The target is the phage tail tube assembly chaperone from Oenococcus oeni.

Target sequence: MKILVKEFQEKPFEVPSSNRNVKKSLKIQISMNEADDIKDKSPLEIFKIRESNLDEMKIFIVETLRLNPKQIEKYDDLDVYSQIPSIAGHISGRLLGVPEDVFQKSVEEADKAKK

Starting antibody Fv, numbered sequentially along each chain: VH: EVQLVQSGAEVKKPGESLKISCKGSGYSAQYIPTGWVRQMPGKGLEWMGYILRLLNLIRYSEKFKVQVTISADKSISTAYLQWSSLKASDTAMYYCARIAMEHGRLSFFDVWGQGTLVTVSS VL: DIVMTQTPLSLSVTPGQPASISCRSSQSVLALFLTEKLHWYLQKPGQSPQLLILEASNQFSGVPDRFSGSGSGTDFTLKISRVEAEDVGVYYCMQTLSRPWTFGQGTKVEIK

The predicted pose of the binder on its target:
Amino acid sequence: MKILVKEFQEKPFEVPSSNRNVKKSLKIQISMNEADDIKDKSPLEIFKIRESNLDEMKIFIVETLRLNPKQIEKYDDLDVYSQIPSIAGHISGRLLGVPEDVFQKSVEEADKAKK
Amino acid sequence: EVQLVQSGAEVKKPGESLKISCKGSGYSAQYIPTGWVRQMPGKGLEWMGYILRLLNLIRYSEKFKVQVTISADKSISTAYLQWSSLKASDTAMYYCARIAMEHGRLSFFDVWGQGTLVTVSS
Amino acid sequence: DIVMTQTPLSLSVTPGQPASISCRSSQSVLALFLTEKLHWYLQKPGQSPQLLILEASNQFSGVPDRFSGSGSGTDFTLKISRVEAEDVGVYYCMQTLSRPWTFGQGTKVEIK
Repeated sequence: MKILVKEFQEKPFEVPSSNRNVKKSLKIQISMNEADDIKDKSPLEIFKIRESNLDEMKIFIVETLRLNPKQIEKYDDLDVYSQIPSIAGHISGRLLGVPEDVFQKSVEEADKAKK
Repeated sequence: EVQLVQSGAEVKKPGESLKISCKGSGYSAQYIPTGWVRQMPGKGLEWMGYILRLLNLIRYSEKFKVQVTISADKSISTAYLQWSSLKASDTAMYYCARIAMEHGRLSFFDVWGQGTLVTVSS
Repeated sequence: DIVMTQTPLSLSVTPGQPASISCRSSQSVLALFLTEKLHWYLQKPGQSPQLLILEASNQFSGVPDRFSGSGSGTDFTLKISRVEAEDVGVYYCMQTLSRPWTFGQGTKVEIK
């Protein structure tokens, strides 16, 4: 399928709707949505969860889009708190069958928050 | 245009069953979570739970977990809230609402249904 | 459960004057990715709730500029720079960090 991630390139990425990519998408969506429910966790536990989620999102994005070294440099300059989670959610959601127009709205809201 | 249309008002007696509906249109409701909110007469808003069909997840507020059942129909963009045995204390306005995902995560209610008034009296 | 406490519970405002509503959470509503999971809703008389402010400070699309949100952690504020007749209703804050998701008690805003 074609997924546009303008942060890395102007043309859409070609991302196979493979069983592997769909399973990765399920895992990252569950991880992102359950990690926010941090009730009764210590500050150290919260920090470790955050660090792990950042690493998981990077692996997911880089591998699923097959980013080249120049695009990985762009990744390292992205806002880790808004842009990166939005990209991970966009790719995984599309692979799970969510239509593109849902994610255009979310990208616009993330851009507003950053400004 | 994105809309949530709920089933009409209900007048019931204690002990009767009831299933109310929330139909989404103008968006892919099977992929977008639907939440339920109760408002008792003259009172504030209470979150009851949500259904996220994409992840095969239903989550309840513990207060409502044994009182209601949340479900959805795959063949139409409709979510349901149901009681097996109504009580007078179930008299309330019931809203459904679409849950927006922000940064890939469940975040806030962005579109609300019109509400379904349920009246349970002898 | 995260308890959301609004003050005041009722507010009577002269048209054109500012209004301010406070919402305090019993614990932080800051998510792992530094977003405040705190939202503001207005329920006008006889209507469904409508979203005004998302994630503490972001104005929802179509909401007039006179509505603004601020705050972080446990203390949040909704401000209306100039109250108009159409702004009457009950204002709710809501947290979506931790289940169960919870609302404040509501603040009824009326025109004097």

Every structure and outcome here is a computed prediction, not a laboratory measurement.

## Heavy position 103

What happens when heavy His103, in CDR-H3, becomes Gly?

Predicted binding holds steady, and the starting design remains the parent sequence. Histidine rests against target Ser82, whereas glycine only grazes target Pro85 and Gly89, and heavy Tyr31 gains contact with target Leu96. The histidine ring appears dispensable here.

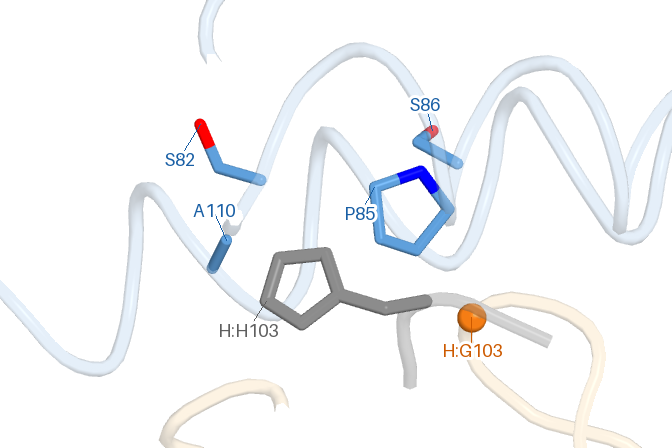
Heavy His103 to Gly, with the old residue gray, the new one orange and target residues, including Ser82 and Pro85, blue. These views use one predicted model apiece and draw its polar contacts as dashes; the text goes by what most predictions agree on, which may be fewer bonds.

## Heavy position 105

How does heavy Arg105 to Asn fare in the same loop?

This edit is predicted to diminish binding and is dropped. Arginine lies against target Met32 and forms a salt bridge with target Asp36, while asparagine cannot be placed reliably. A short, neutral side chain probably lacks the reach and charge this site favors.

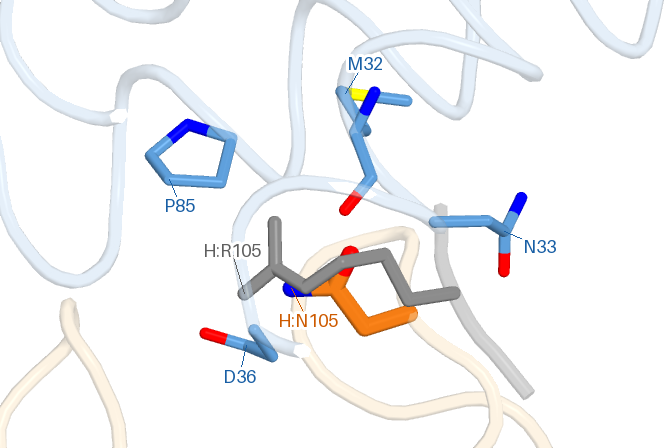
Heavy Arg105 to Asn, with target Met32 and Asp36.

## Light position 33

What does light Phe33 to Trp do in CDR-L1?

It leaves modelled binding much the same, so Phe stays. Both rings meet target Leu54, Met57 and Tyr81. Tryptophan trades target Pro85 for Asn53 and hydrogen bonds to target Asp36, suggesting room for a larger ring but no reward for it.

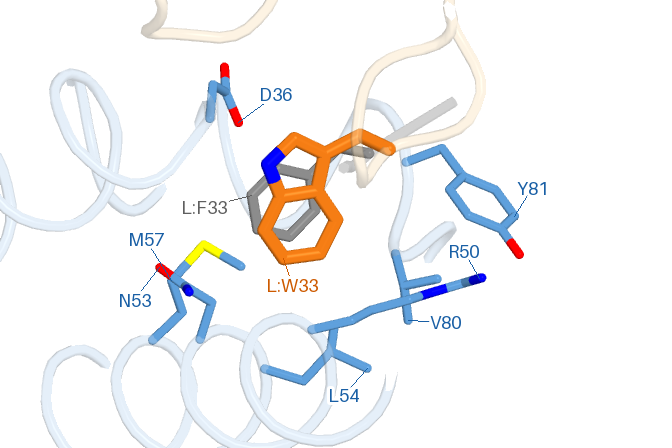
Light Phe33 to Trp, with target Asp36, Leu54, Met57 and Tyr81.

## Light position 32

What if the neighboring light Leu32 becomes Tyr?

The variant is expected to bind about as well as the parent sequence and is not kept. Leucine contacts target Ala35, Ile38 and Ile46; tyrosine instead lies against target Arg50 and Tyr81. Its backbone hydrogen bond moves from target Arg50 to Asp36, so the gains and losses may cancel.

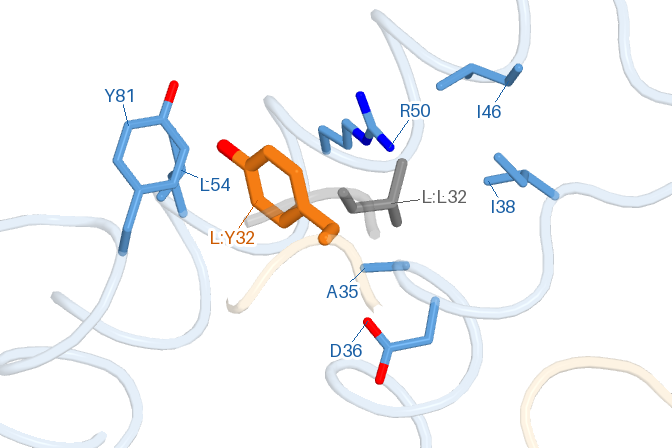
Light Leu32 to Tyr, with target Ala35, Ile38, Arg50 and Tyr81.

## Heavy position 32

What follows from heavy Ile32 to Tyr in CDR-H1?

The edit is predicted to boost binding greatly, and this variant becomes the parent sequence. Isoleucine has no consistent target contact, but tyrosine reaches target Ser106 and hydrogen bonds to target Glu109.

The pose also shifts, bringing heavy Ser28 against target Val102 and heavy Arg98 into a salt bridge with target Glu109. A longer side chain with a polar tip probably helps anchor this target helix.

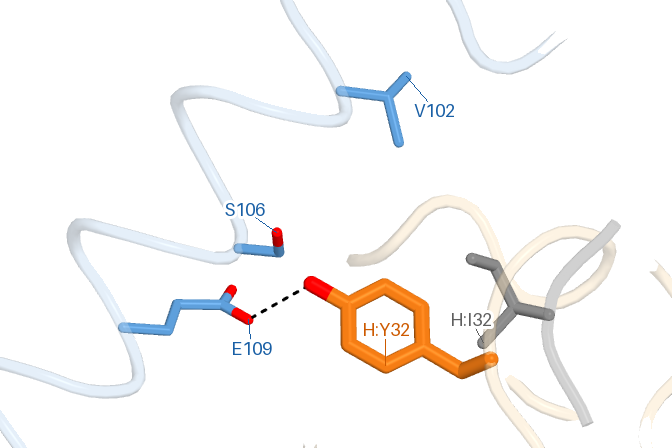
Heavy Ile32 to Tyr, with target Val102, Ser106 and Glu109.

## Heavy position 31

What is the effect of heavy Tyr31 to Phe, one residue away?

Binding is predicted to diminish sharply, so Tyr stays. Tyrosine sits against target Val98, Pro99 and Val102, whereas phenylalanine meets target Val22 in a shifted pose, and heavy Tyr32 loses its bond to target Glu109. The hydroxyl seems to favor the parent pose, though its contacts do not show how.

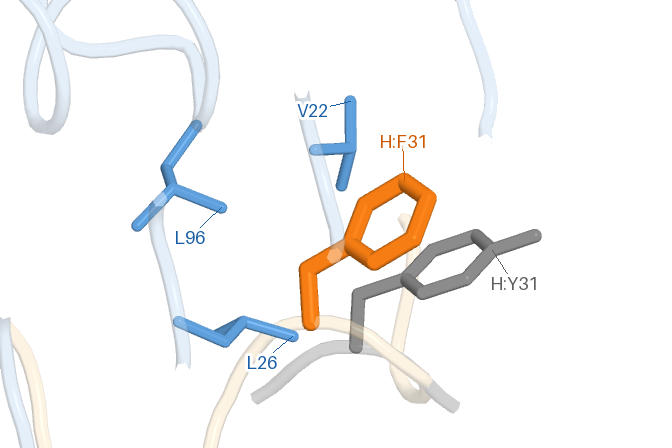
Heavy Tyr31 to Phe, with the old binder overlaid on the new pose beside target Val22, Leu26 and Leu96.

## Heavy position 59

How does heavy Arg59 to Lys compare in CDR-H2?

Computed binding hardly moves, and the parent sequence stands. Arginine forms a salt bridge with target Glu34, which lysine only brushes despite having the same charge. That bridge apparently contributes little overall.

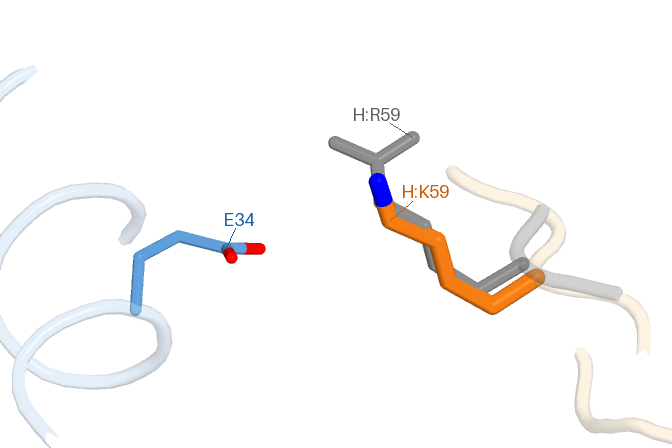
Heavy Arg59 to Lys, with target Glu34.

## Light position 97

What comes of light Leu97 to Ile in CDR-L3?

No appreciable change in binding is predicted, and Leu is retained. Both isomers contact target Asp36 and Ile38, so this spot seems indifferent to where the side chain branches.

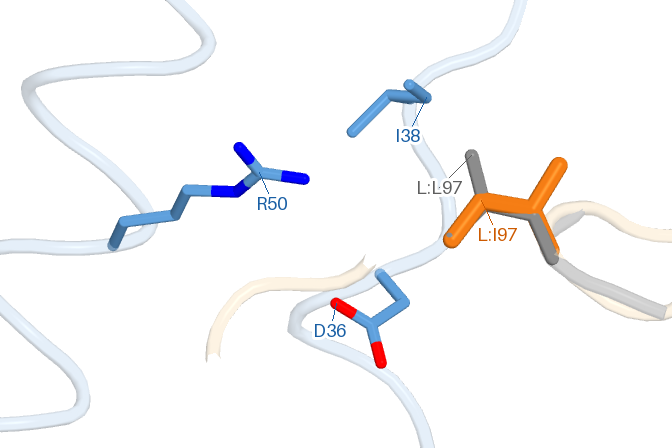
Light Leu97 to Ile, with target Asp36 and Ile38.

## Heavy position 59 again

What if heavy Arg59 becomes Phe?

Phenylalanine is predicted to boost binding and joins the parent sequence. It gives up the salt bridge and only skims target Asn33 and Glu34. Elsewhere, light Gln27 gains contact with target Lys39, while light Leu32 meets target Ala35 and bonds through its backbone to target Arg50.

The benefit may therefore be indirect. Losing the bridge is unlikely to explain it alone, since lysine loses it too.

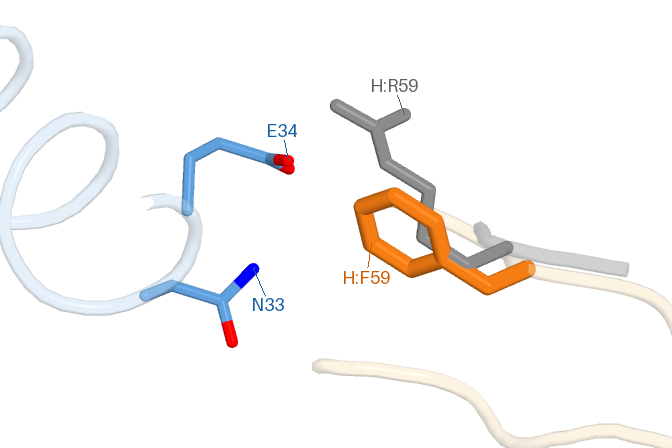
Heavy Arg59 to Phe, with target Asn33 and Glu34.

## Heavy position 31 again

With heavy Phe59 in place, how does heavy Tyr31 to Phe fare?

Once more it is predicted to diminish binding greatly and is discarded. The ring leaves target Val98, Pro99 and Val102 for Val22 and Leu96, the pose shifts, and heavy Tyr32 loses its bond to target Glu109. The repeat supports a role for the hydroxyl in setting the pose.

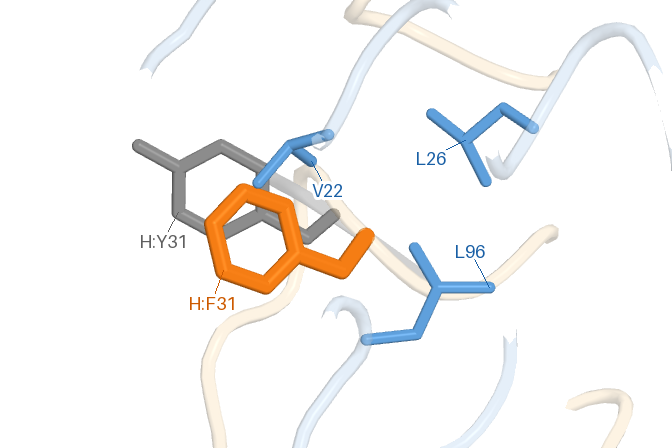
Heavy Tyr31 to Phe near target Val22, Leu26 and Leu96, with the old binder laid onto the new pose.

## Heavy position 103 again

What does heavy His103 to Asn change?

Expected binding is about level, so His stays. In this parent sequence, histidine touches target Ser82 and hydrogen bonds to target Ser86; asparagine keeps only the former contact. As with glycine, the position looks tolerant.

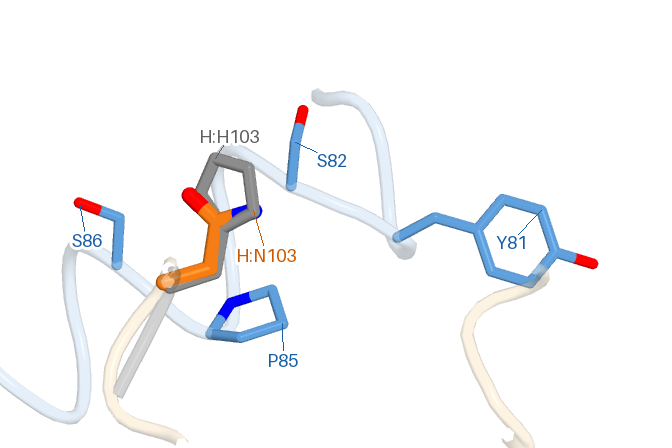
Heavy His103 to Asn, with target Ser82 and Ser86.

## Heavy position 106

What happens with heavy Leu106 to Ser in CDR-H3?

Serine is predicted to diminish binding substantially and is not adopted. Leucine scarcely reaches target Asn33, while serine's backbone hydrogen bonds to it. However, heavy His103 loses its bond to target Ser86, light Gln27 leaves target Lys39, and light Leu32 leaves target Ala35. Leucine's nonpolar bulk may support the binding loops from within.

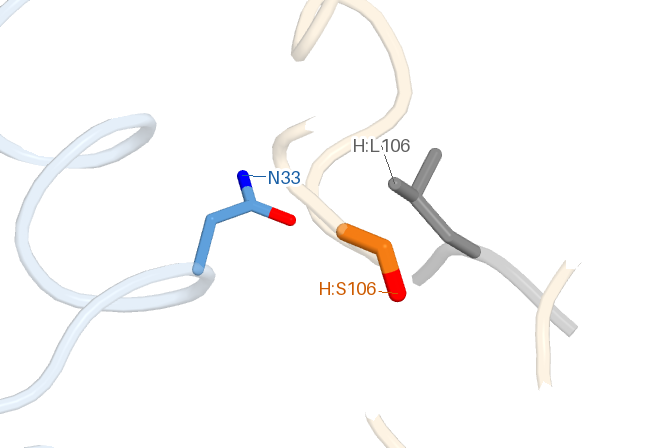
Heavy Leu106 to Ser, with target Asn33.

## Light position 54

How does the framework edit light Leu54 to Tyr turn out?

Predicted binding diminishes steeply, leaving the parent sequence unchanged. Leucine fits against target Ala113 and Lys114, which tyrosine merely grazes. Light Glu55 and Asn58 lose their hold on target Lys114, and heavy Tyr32 loses its bond to target Glu109. The larger ring may displace the target's C-terminal end.

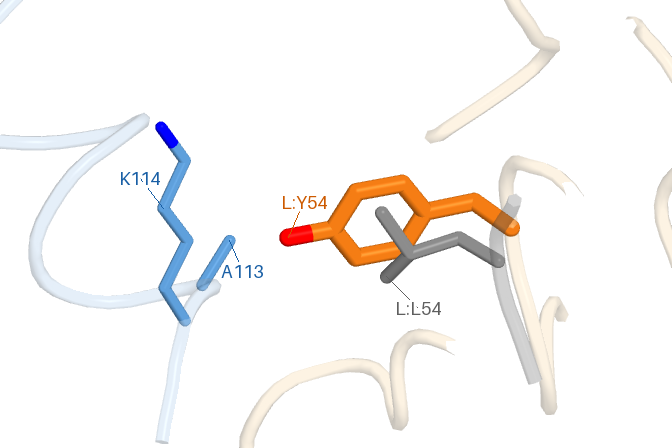
Light Leu54 to Tyr, with target Ala113 and Lys114.

## Light position 99

What about light Arg99 to Asn in CDR-L3?

This edit is predicted to diminish binding strongly, and Arg stays. Arginine forms salt bridges with target Glu34 and Asp37, and its backbone bonds to target Lys39. Asparagine keeps only faint contact with the latter two. This acidic patch seems to call for a long, positive side chain.

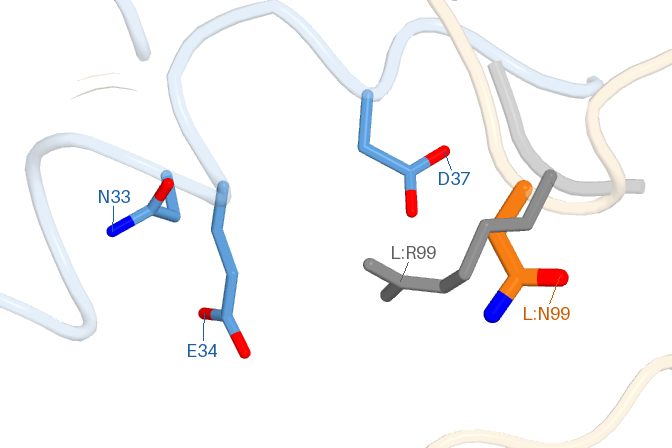
Light Arg99 to Asn, with target Glu34 and Asp37.

## Light position 32 again

What results from light Leu32 to Ile?

A boost in binding is predicted, and the edit is carried forward. Isoleucine preserves leucine's contacts with target Ala35, Ile49 and Arg50, including the backbone hydrogen bond, and adds target Ile38. Branching nearer the backbone may fit this largely nonpolar pocket more closely.

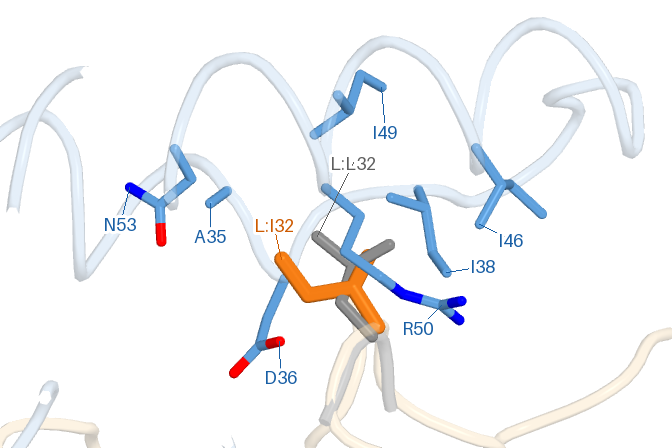
Light Leu32 to Ile, with target Ala35, Ile38, Ile49 and Arg50.

## The resulting design

Which variant comes out best?

It combines heavy Ile32 to Tyr, heavy Arg59 to Phe and light Leu32 to Ile, which together are predicted to boost binding greatly over the start.

Its sequence: VH: EVQLVQSGAEVKKPGESLKISCKGSGYSAQYYPTGWVRQMPGKGLEWMGYILRLLNLIFYSEKFKVQVTISADKSISTAYLQWSSLKASDTAMYYCARIAMEHGRLSFFDVWGQGTLVTVSS VL: DIVMTQTPLSLSVTPGQPASISCRSSQSVLAIFLTEKLHWYLQKPGQSPQLLILEASNQFSGVPDRFSGSGSGTDFTLKISRVEAEDVGVYYCMQTLSRPWTFGQGTKVEIK

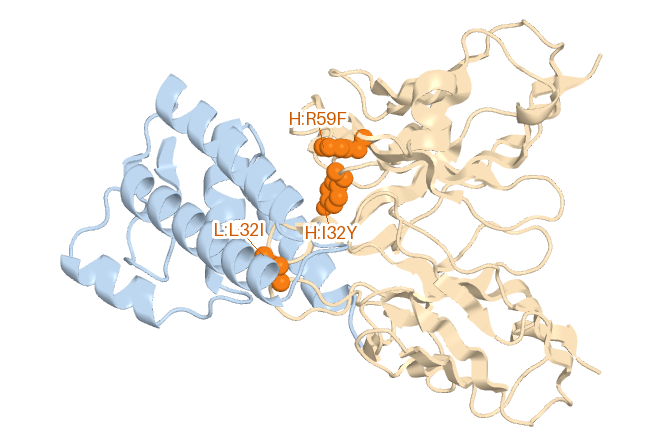
The whole final complex, with the target pale blue, the binder pale orange and side chains that differ from the start as orange spheres.

What does this target want from a binder?

The predictions favor tyrosines at heavy 31 and 32, facing the target from Val98 to Glu109, and arginines at heavy 105 and light 99 for target Glu34, Asp36 and Asp37. They also favor nonpolar side chains that fit their surroundings: Ile at light 32, Phe or Trp at light 33, and Leu at light 54. Heavy Phe59 and Leu106 are preferred despite little direct contact, while heavy 103 and light 97 tolerate the edits tried.

They argue against removing the hydroxyl from heavy Tyr31, replacing either key arginine with a short neutral residue, putting a bulky ring at light 54, or making heavy 106 small and polar.